# Fitting a nanobody to a bacterial prolyl isomerase

The target is a peptidylprolyl isomerase from Alphaproteobacteria, possibly a single domain of it. Enzymes of this family speed the flipping of peptide bonds that precede proline.

Target sequence: MKARFQTECGEFEIRLFLKEAPRTAGYFRDLISKGALDGSFFFRIVGSENASMRKENPIEVIQGGLREEDAQPVAPIAHEPTSQTGLSHKKWTLSTARHGAGETFGSFFICMRDEPELDYGGKRHPDGLGFAAFGEVVSGFETVNRIYERREAEEFLKNQIVITRCALV

The binder is a nanobody, numbered here sequentially along the chain.

Starting sequence: QVQLQESGGGLVQAGGSLRLSCAVSGIRVRFSQMYWYRQAPGKQRELVAIIEGDGATEYADSAKGRFTISRDNTKNTVYLQMDNLKPEDTAVYYCNARNYRGTYWGQGTQVTVSS

In silico complex, binder last:
């Protein structure tokens, strides 16, 4: 199952891994089907040059979706670690942003490089459970690169990038 | 409407301890990158410690092993435990928050370490 993102930087499409990560991919499928990501933003971009505040296990990602004020009540979704799903955080992988295991608020990130420290047993998250990968970019890679090139001196964007529409295709 | 209020500064003898607090309103600390900075007279403001929303922490070299950043998400408060204080730690200490809404600073709290 695929979803198409329309952004102010252009269009891209993702595949949702509904078989491998049914809880996480299902959650985002349901958000997309309700139009919940329409008018949302890419609001954080982490690159090597702006991640100076966290030097250990740096990442390169673009992050978007729902923000705190848009967040639904935090309902635990059983965490789907990469050790369980067989997925891994490669360039173009979509994964859920989280604070604690199972705590999602409709925010996702896209890996701009291979990020093995985001997998189960990796060092990026202090609890060692990694992040729940649930999809991958399948087209519009230049659009995703254009979004990444909008990174700023700080990780949180002052000039957020609108996701004008996100729909299942 | 976002407010960061530091407290817990004061005068302490070298080798002593202080615990700084940063009470936050208008944003949630659990969804923010939270920082402590300090500025000594005549010097540039410098990073001391970070706690991110996922609980990851990092410290400036000058703070490692002596300072501990922590938070209480239910009280929406960030802390800096400062142990084995030295005269070089004398500064105004600032709380800072960064999230998708912007960057926010507290007014600072004075820490003075006498020999």
């Amino acid at each position: 199952m695929k979803a198409r993102f329309q952004t102010e930087c252009g269009e891209f499409e993702i595949r949702l891994f509904l078989k491998e990560a049914p809880r996480t991919a299902g959650y985002f499928r349901d958000l997309i089907s309700k139009g919940a990501l329409d008018g949302s933003f890419f609001f954080r971009i982490v690159g090597s040059e702006n991640a100076s505040m966290r030097k250990e296990n740096p990442i390169e990602v673009i992050q978007g979706g729902l923000r705190e004020e848009d967040a639904q009540p935090v309902a635990p979704i059983a965490h789907e670690p990469t050790s369980q799903t067989g997925l891994s955080h490669k360039k173009w992988t979509l994964s859920t942003a989280r604070h604690g295991a199972g705590e999602t608020f409709g925010s996702f990130f896209i890996c701009m490089r291979d990020e093995p420290e985001l997998d189960y047993g990796g060092k990026r998250h202090p609890d060692g459970l990694g992040f729940a990968a649930f999809g991958e970019v399948v087209s519009g890679f230049e659009t995703v690169n254009r979004i990444y090139e909008r990174r700023e001196a700080e990780e949180f964007l002052k000039n957020q990038i609108v996701i004008t529409r996100c729909a299942l295709v | 409407q976002v407010q960061l209020q530091e407290s817990g500064g004061g005068l302490v003898q070298a080798g002593g301890s202080l615990r700084l607090s940063c009470a936050v309103s208008g944003i949630r600390v659990r969804f923010s990158q939270m920082y402590w900075y300090r500025q000594a007279p005549g010097k540039q403001r410098e990073l001391v410690a970070i706690i991110e929303g996922d609980g990851a922490t990092e410290y400036a070299d000058s703070a490692k092993g002596r300072f501990t950043i922590s938070r209480d998400n239910t009280k929406n408060t960030v802390y800096l435990q400062m142990d084995n204080l030295k005269p070089e730690d004398t500064a105004v200490y600032y709380c800072n928050a960064r999230n998708y809404r912007g960057t926010y600073w507290g007014q600072g709290t004075q820490v003075t370490v006498s020999s």

Everything here is computed, not measured: the structures are modelled, and candidates are ranked by the model's own view of the interface.

In the starting design, all three binding loops touch the target. In CDR3, Tyr100 lies against the target's Phe43, Arg67, Glu68, Glu69 and Phe156, while Arg98 pairs with its Glu154. In CDR2, Glu52 and Asp54 form salt bridges with the target's Arg54, and Ile50 rests on its Met53. In CDR1, Arg28 pairs with the target's Glu68, and Phe31 covers Glu68, His99 and Phe105. Each candidate below edits the parent, meaning the best design so far.

## Phe31 to Thr, Asn99 to Lys

Problem: Phe31 in CDR1 packs against the target's Glu68, His99 and Phe105, while Asn99 in CDR3 only grazes Phe156. What happens with threonine in place of Phe31 and lysine in place of Asn99?

Solution: The candidate scores far below the parent, which stays. The model cannot place the new interface confidently, so no new contacts can be read. Threonine is much smaller than phenylalanine and probably covers less of the target, though the lysine may share the blame.

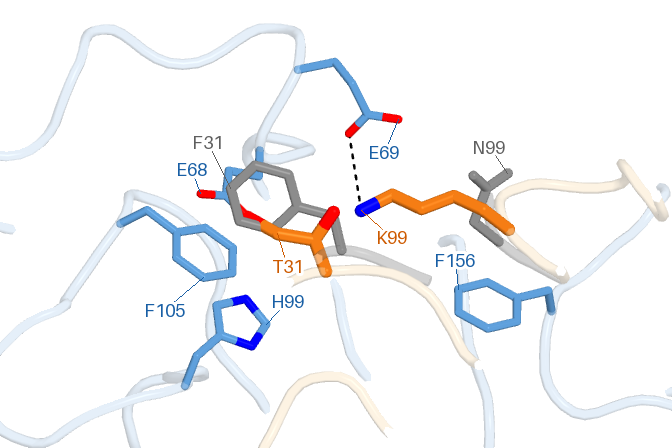
Thr31 and Lys99 (orange) over the old side chains (gray), with target residues Glu68, Glu69, His99, Phe105 and Phe156 in blue. Here and below, any dashes link polar atoms that lie close in one sampled model; the text goes by what most predictions agree on, which may be fewer bonds.

## Gln33 to Phe, Ile50 to Gln, Asn99 to Tyr

Problem: Gln33 in CDR1 hydrogen-bonds to the target's Glu155 and packs on Phe156. Ile50 in CDR2 sits on Met53. Can the interface take phenylalanine in place of Gln33, glutamine in place of Ile50 and tyrosine in place of Asn99?

Solution: The modelled interaction gets much weaker, and the parent is kept. No reliable pose emerges. Phenylalanine cannot make the side-chain hydrogen bond that Gln33 offers Glu155, a likely cost, but the three edits cannot be separated.

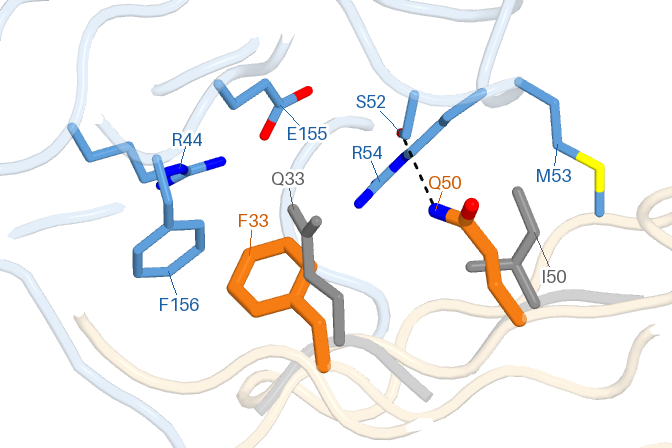
Phe33 and Gln50 beside target residues Arg44, Ser52, Met53, Arg54, Glu155 and Phe156.

## Ile50 to Thr, Asp54 to Lys

Problem: Asp54 in CDR2 forms a salt bridge with the target's Arg54 and packs on His125 and Pro126. Ile50, in the same loop, packs on Met53. How does the design fare with threonine in place of Ile50 and lysine in place of Asp54?

Solution: It falls far below the parent, which carries on unchanged, and the model loses confidence in the arrangement. Lysine would set a positive charge near the target's Arg54 where a negative one had been, a probable source of repulsion. The smaller Thr50 may also matter.

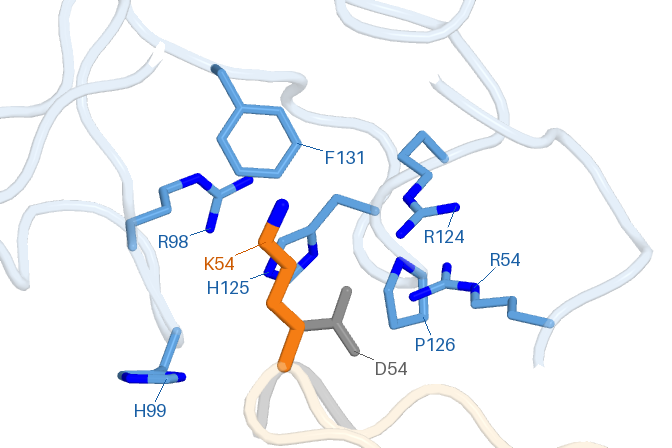
Lys54, laid onto the earlier design's pose, near target residues Arg54, Arg98, His99, Arg124, His125, Pro126 and Phe131.

## Arg28 to Leu, Gln33 to Glu, Asn99 to Ser, Thr103 to Glu

Problem: Arg28 in CDR1 pairs with the target's Glu68, and Gln33 bonds to Glu155. In CDR3, Asn99 makes slight contact and Thr103 no steady one. What do leucine in place of Arg28, glutamate in place of Gln33, serine in place of Asn99 and glutamate in place of Thr103 do together?

Solution: They produce a much lower score, so the parent stands. The binding pose is again uncertain. The edits remove a positive charge and add two negative ones, which probably suits the acidic residues on this part of the target poorly. Which edit hurts most is unknown.

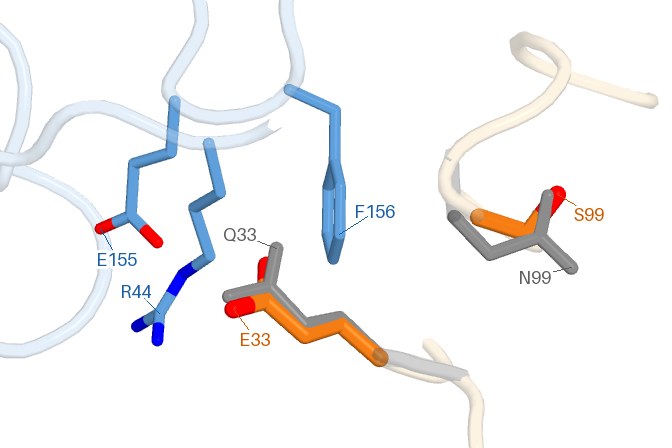
Glu33 and Ser99, laid onto the earlier design's pose, with target residues Arg44, Glu155 and Phe156.

## Arg30 to Gln, Phe31 to Arg, Arg98 to Lys, Tyr100 to Arg

Problem: Arg30 in CDR1 forms a salt bridge with the target's Glu103, and its backbone bonds to His99. Phe31 is the packing residue met earlier, Arg98 pairs with Glu154, and Tyr100 is the broad CDR3 contact. Can glutamine in place of Arg30, arginine in place of Phe31, lysine in place of Arg98 and arginine in place of Tyr100 do as well?

Solution: This candidate scores above the parent and replaces it, so all four edits carry forward. Arg100 gives up Tyr100's packing on the target's Arg67, Glu68 and Phe156 but gains a salt bridge with Glu69. Arg31's side chain bonds to the backbone of Glu69, Asp70 and Gln72, and Lys98 keeps the pairing with Glu154. Positive side chains plausibly suit this acidic patch, although the gain belongs to the set, not to any one edit.

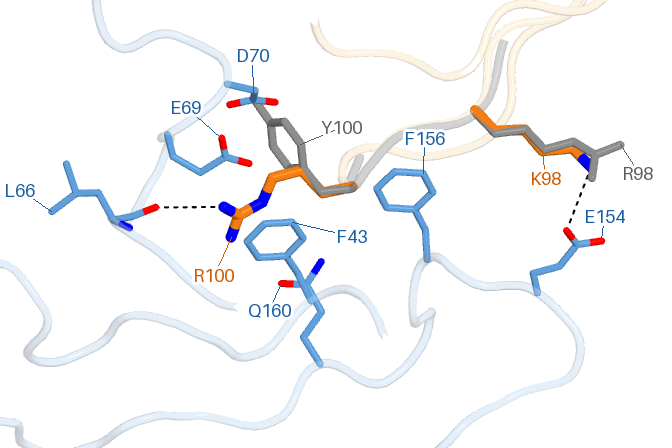
Arg100 and Lys98 among target residues Phe43, Leu66, Glu69, Asp70, Glu154, Phe156 and Gln160.

## Gly53 to Asp, Gly55 to Asn

Problem: Two CDR2 glycines sit at the edge of the interface, Gly53 grazing the target's His99 and Gly55 its Pro126. Do aspartate in place of Gly53 and asparagine in place of Gly55 find anything to hold?

Solution: The candidate scores about level with the parent, so nothing is carried forward. Asp53 bonds to His99 through its backbone, and Asn55 still makes only slight contact. Neither new side chain gains a firm hold, which may be why little changes.

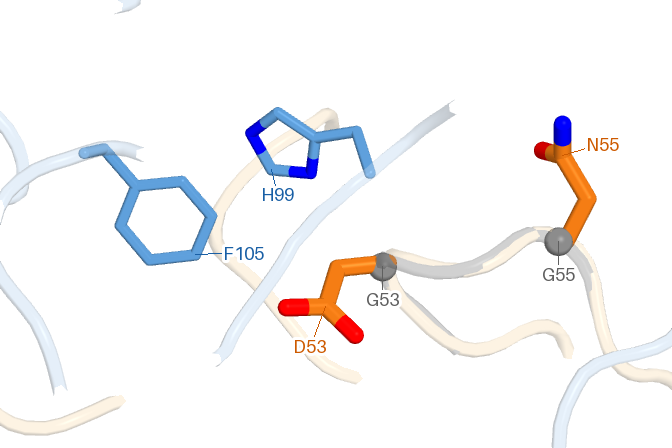
Asp53 and Asn55 near target residues His99 and Phe105.

## Tyr35 to Leu, Gly53 to Ala, Asp54 to Tyr, Asn99 to Ser

Problem: In the current parent, Tyr35 in CDR1 lightly touches the target's Ser52, and Asp54 pairs with Arg54 and packs on His125. What follows from leucine in place of Tyr35, alanine in place of Gly53, tyrosine in place of Asp54 and serine in place of Asn99?

Solution: The modelled interaction gets far weaker, and the parent remains. Tyr54 does find partners, packing on the target's Arg124, His125 and Phe131 and bonding to Arg124. But it has no negative charge for Arg54, and that loss may outweigh the new packing. Leu35 makes no steady contact, while Ala53 and Ser99 touch as lightly as before.

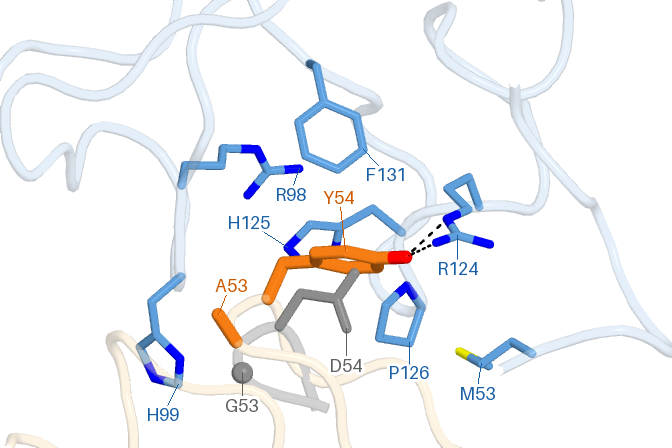
Tyr54 and Ala53 with target residues Met53, Arg98, His99, Arg124, His125, Pro126 and Phe131.

## Glu52 to Asp, Gly53 to Ser

Problem: Glu52 in CDR2 forms salt bridges with the target's Arg54 and Arg124 and bonds to Ser52. Does a shorter acid serve, with aspartate in place of Glu52 and serine in place of Gly53?

Solution: The score rises above the parent's, and both edits are adopted. Asp52 keeps both salt bridges and now packs on the target's Met53, where Gln33 and Tyr35 also settle. The shorter side chain, with its charge intact, may allow a closer fit. Ser53 makes no steady contact, so its share is unclear.

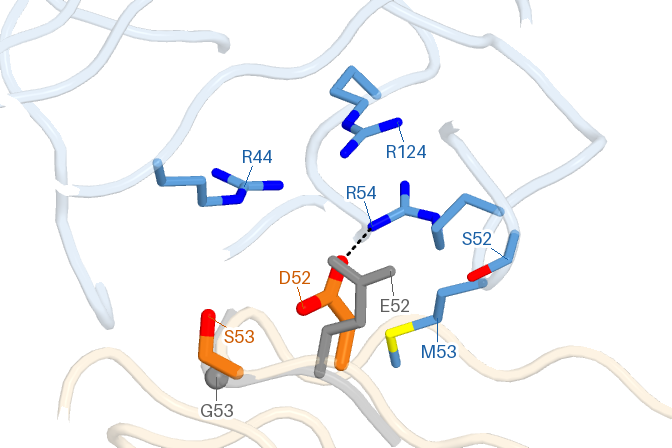
Asp52 and Ser53 with target residues Arg44, Ser52, Met53, Arg54 and Arg124.

## Arg28 to Lys, Asp52 to Glu, Asp54 to Asn, Asn99 to Thr

Problem: Arg28 now skims the target's Asp70, Ala71 and Gln72, while Asp52 and Asp54 both pair with Arg54. How much changes with lysine in place of Arg28, glutamate in place of Asp52, asparagine in place of Asp54 and threonine in place of Asn99?

Solution: A great deal: the candidate lands far below the parent, which is retained, and its interface is not confidently modelled. Lys28 and Glu52 preserve charge, whereas Asn54 loses the negative charge facing the target's Arg54. That is a likely contributor, not a proven one.

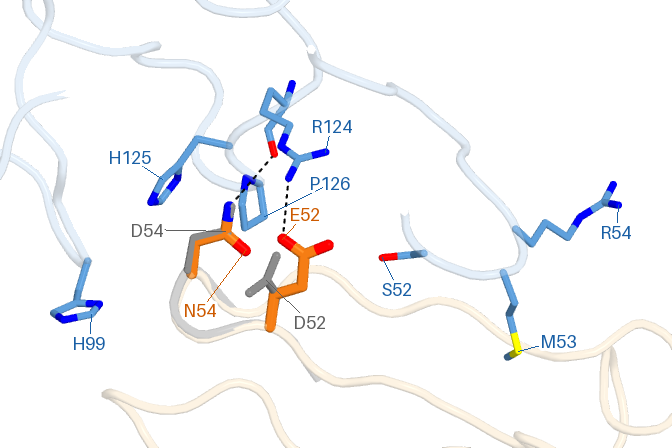
Asn54 and Glu52 near target residues Ser52, Met53, Arg54, His99, Arg124, His125 and Pro126.

## Arg28 to Ser, Ala56 to Ile

Problem: Ala56 in CDR2 packs on the target's Arg54 and Pro126, and Arg28 still makes only light contact. Is there room for isoleucine in place of Ala56, alongside serine in place of Arg28?

Solution: The candidate scores below the parent, which is kept. Ile56 packs on the target's His125 and Pro126 but no longer on Arg54, and Ser28 makes no steady contact. The bulkier side chain may fit less well beside Arg54, though the lost arginine could also be responsible.

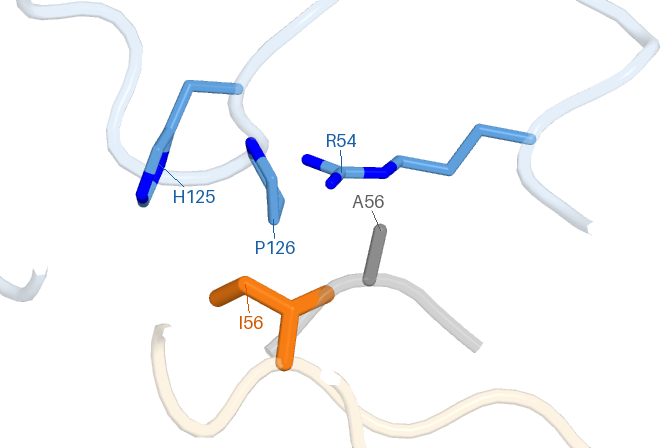
Ile56 with target residues Arg54, His125 and Pro126.

## Tyr35 to Glu, Asp54 to Gly, Asn99 to Lys, Arg101 to Ser

Problem: Tyr35 packs on the target's Met53, Asp54 pairs with Arg54, and Arg101 in CDR3 pairs with Asp70. Do these positions tolerate glutamate in place of Tyr35, glycine in place of Asp54, lysine in place of Asn99 and serine in place of Arg101?

Solution: The prediction drops sharply, leaving the parent in place and the new contacts unresolved. Gly54 and Ser101 each remove a charge that had an opposite partner on the target, which probably weakens the hold. The edits are not tested apart.

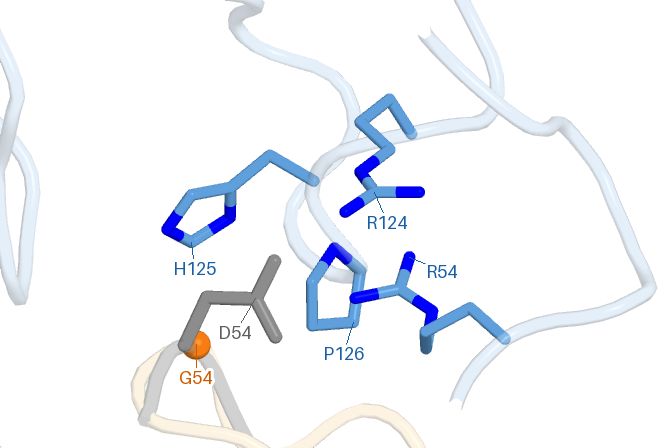
Gly54, laid onto the earlier design's pose, near target residues Arg54, Arg124, His125 and Pro126.

## Gln30 to Ser, Ile50 to Tyr, Gly55 to Leu

Problem: Gln30 packs on the target's His99, Ile50 on Met53, and Gly55 barely reaches Pro126. What do serine in place of Gln30, tyrosine in place of Ile50 and leucine in place of Gly55 bring?

Solution: They bring a score above the parent's, and all three carry forward. Tyr50 packs on both Met53 and Arg54 of the target, perhaps because its larger aromatic ring covers more surface. Ser30 and Leu55 make only slight contact, but their effects are not isolated.

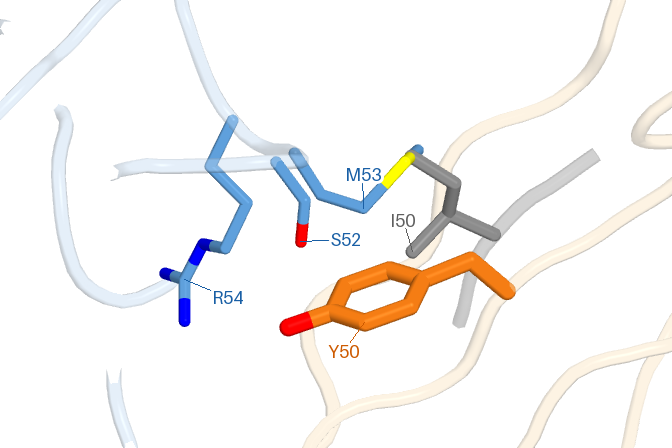
Tyr50 against target residues Ser52, Met53 and Arg54.

## Ser30 to Gln, Asp52 to Leu, Asp54 to Lys

Problem: Asp52 and Asp54 both form salt bridges with the target's Arg54, and Asp54 also touches His125. Can the loop manage with glutamine in place of Ser30, leucine in place of Asp52 and lysine in place of Asp54?

Solution: The score plunges well below the parent's, so the parent continues; the model is unsure of the pose. Both negative charges facing Arg54 are gone and a positive one arrives, which likely disfavors the contact. Gln30 merely restores an earlier residue.

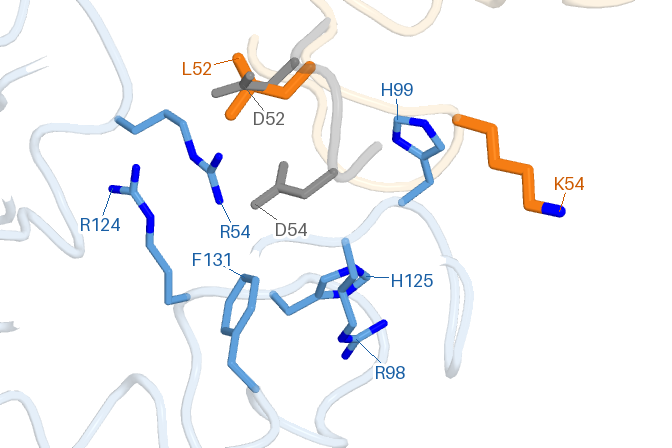
Lys54 and Leu52, laid onto the earlier design's pose, with target residues Arg54, Arg98, His99, Arg124, His125 and Phe131.

## Ser32 to Ala, Lys98 to Arg, Arg100 to Tyr

Problem: Two of these edits restore starting residues in CDR3: arginine in place of Lys98 and tyrosine in place of Arg100. The third puts alanine in place of Ser32, a CDR1 residue without steady contact. Does the older pair still work in the newer parent?

Solution: The modelled interaction becomes much weaker, and the parent holds. Tyr100 recovers packing on the target's Phe43, Arg67, Glu69 and Phe156, yet Arg98 only brushes Glu154 instead of pairing with it. That lost salt bridge may matter, but the contacts do not fully explain so large a drop.

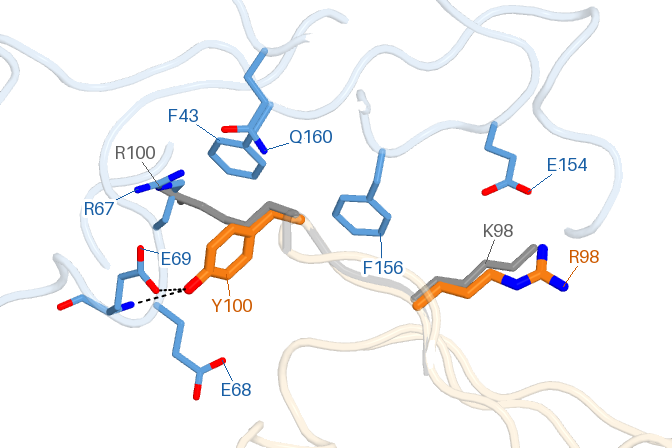
Tyr100 and Arg98 with target residues Phe43, Arg67, Glu68, Glu69, Glu154, Phe156 and Gln160.

## Arg28 to Gln, Leu55 to Lys, Lys98 to Asn, Arg101 to Glu

Problem: Arg28's side chain now bonds to the backbone of the target's Ala71, Lys98 pairs with Glu154, and Arg101 packs on Glu68. What happens with glutamine in place of Arg28, lysine in place of Leu55, asparagine in place of Lys98 and glutamate in place of Arg101?

Solution: The candidate scores far below the parent, which stays, and no trustworthy interface forms. Glu101 would put a negative charge near the target's Glu68, and Asn98 cannot form a salt bridge with Glu154. Both changes probably hurt, in unknown proportion.

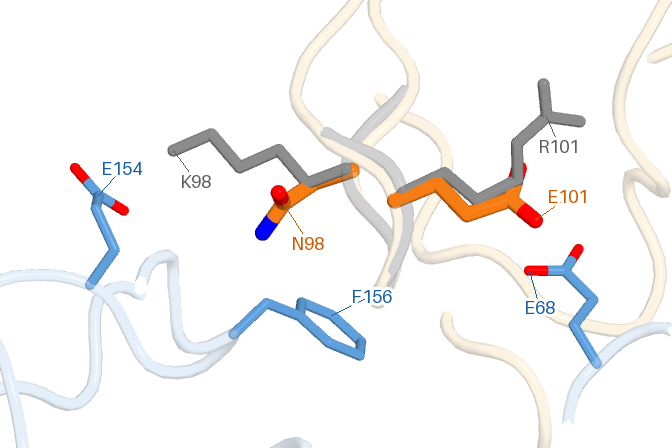
Asn98 and Glu101, laid onto the earlier design's pose, near target residues Glu68, Glu154 and Phe156.

## Asp52 to Ala, Glu58 to Val

Problem: Asp52 pairs with the target's Arg54. Glu58, at the end of CDR2, packs on Met53 and Arg54, and its side chain bonds to Arg54's backbone. Could alanine in place of Asp52 and valine in place of Glu58 suffice?

Solution: The score falls far below the parent's, and neither edit is kept. The pose is too uncertain to show what replaces the old contacts. Removing two negative charges beside a positive target residue is a plausible cause, though the pair is not split.

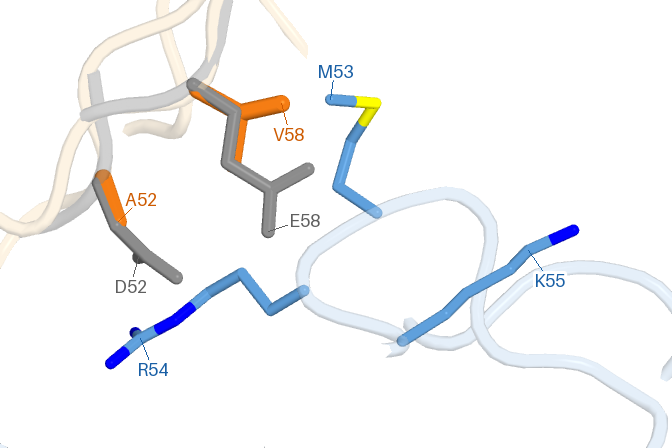
Val58 and Ala52, laid onto the earlier design's pose, with target residues Met53, Arg54 and Lys55.

## The final design

The best design is the parent that emerged from the Ser30, Tyr50 and Leu55 candidate. It scores far above the start, with a confidently modelled interface. It differs from the start at eight positions: Ser30, Arg31, Tyr50, Asp52, Ser53, Leu55, Lys98 and Arg100.

Final sequence: QVQLQESGGGLVQAGGSLRLSCAVSGIRVSRSQMYWYRQAPGKQRELVAYIDSDLATEYADSAKGRFTISRDNTKNTVYLQMDNLKPEDTAVYYCNAKNRRGTYWGQGTQVTVSS

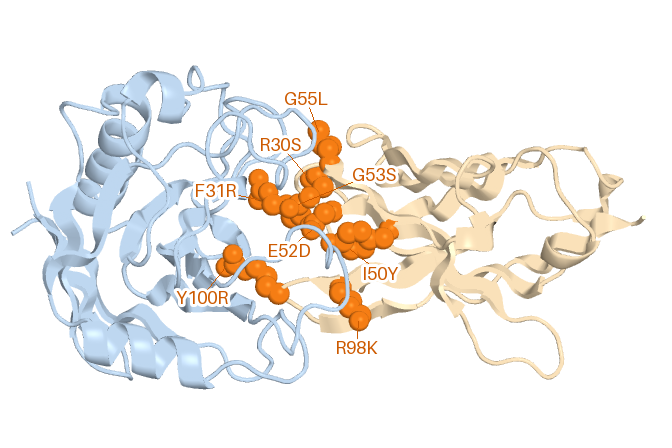
The final complex, with the target in pale blue, the binder in pale orange and the side chains that differ from the start as orange spheres.

## What this target wants from a binder

The predictions favor a binder whose charges mirror the target's. Near the target's Arg54, CDR2 wants acids. Every replacement of Asp54 scores far below its parent, whether lysine, tyrosine, asparagine or glycine, though always alongside other edits. At position 52 aspartate looks best, and leucine and alanine appear only in candidates that fall sharply. Glu58 seems worth keeping, on the strength of one paired test.

Against the target's acidic stretch around Glu68 to Asp70, and near Glu154, the predictions favor positive side chains: Arg31, Lys98, Arg100 and Arg101. Arg28 is best left alone, since no candidate that changes it improves. Avoid adding acids here.

The target's Met53 wants cover from Tyr35, Leu47 and a large aromatic at position 50. Gln33, which bonds to Glu155, is also best kept, and Ala56 probably should stay small. Asn99 touches little, yet no candidate that replaces it improves; because it never changes alone, its role remains open. Positions 53 and 55 make slight contact and look more forgiving, so effort is better spent on the charged and aromatic positions.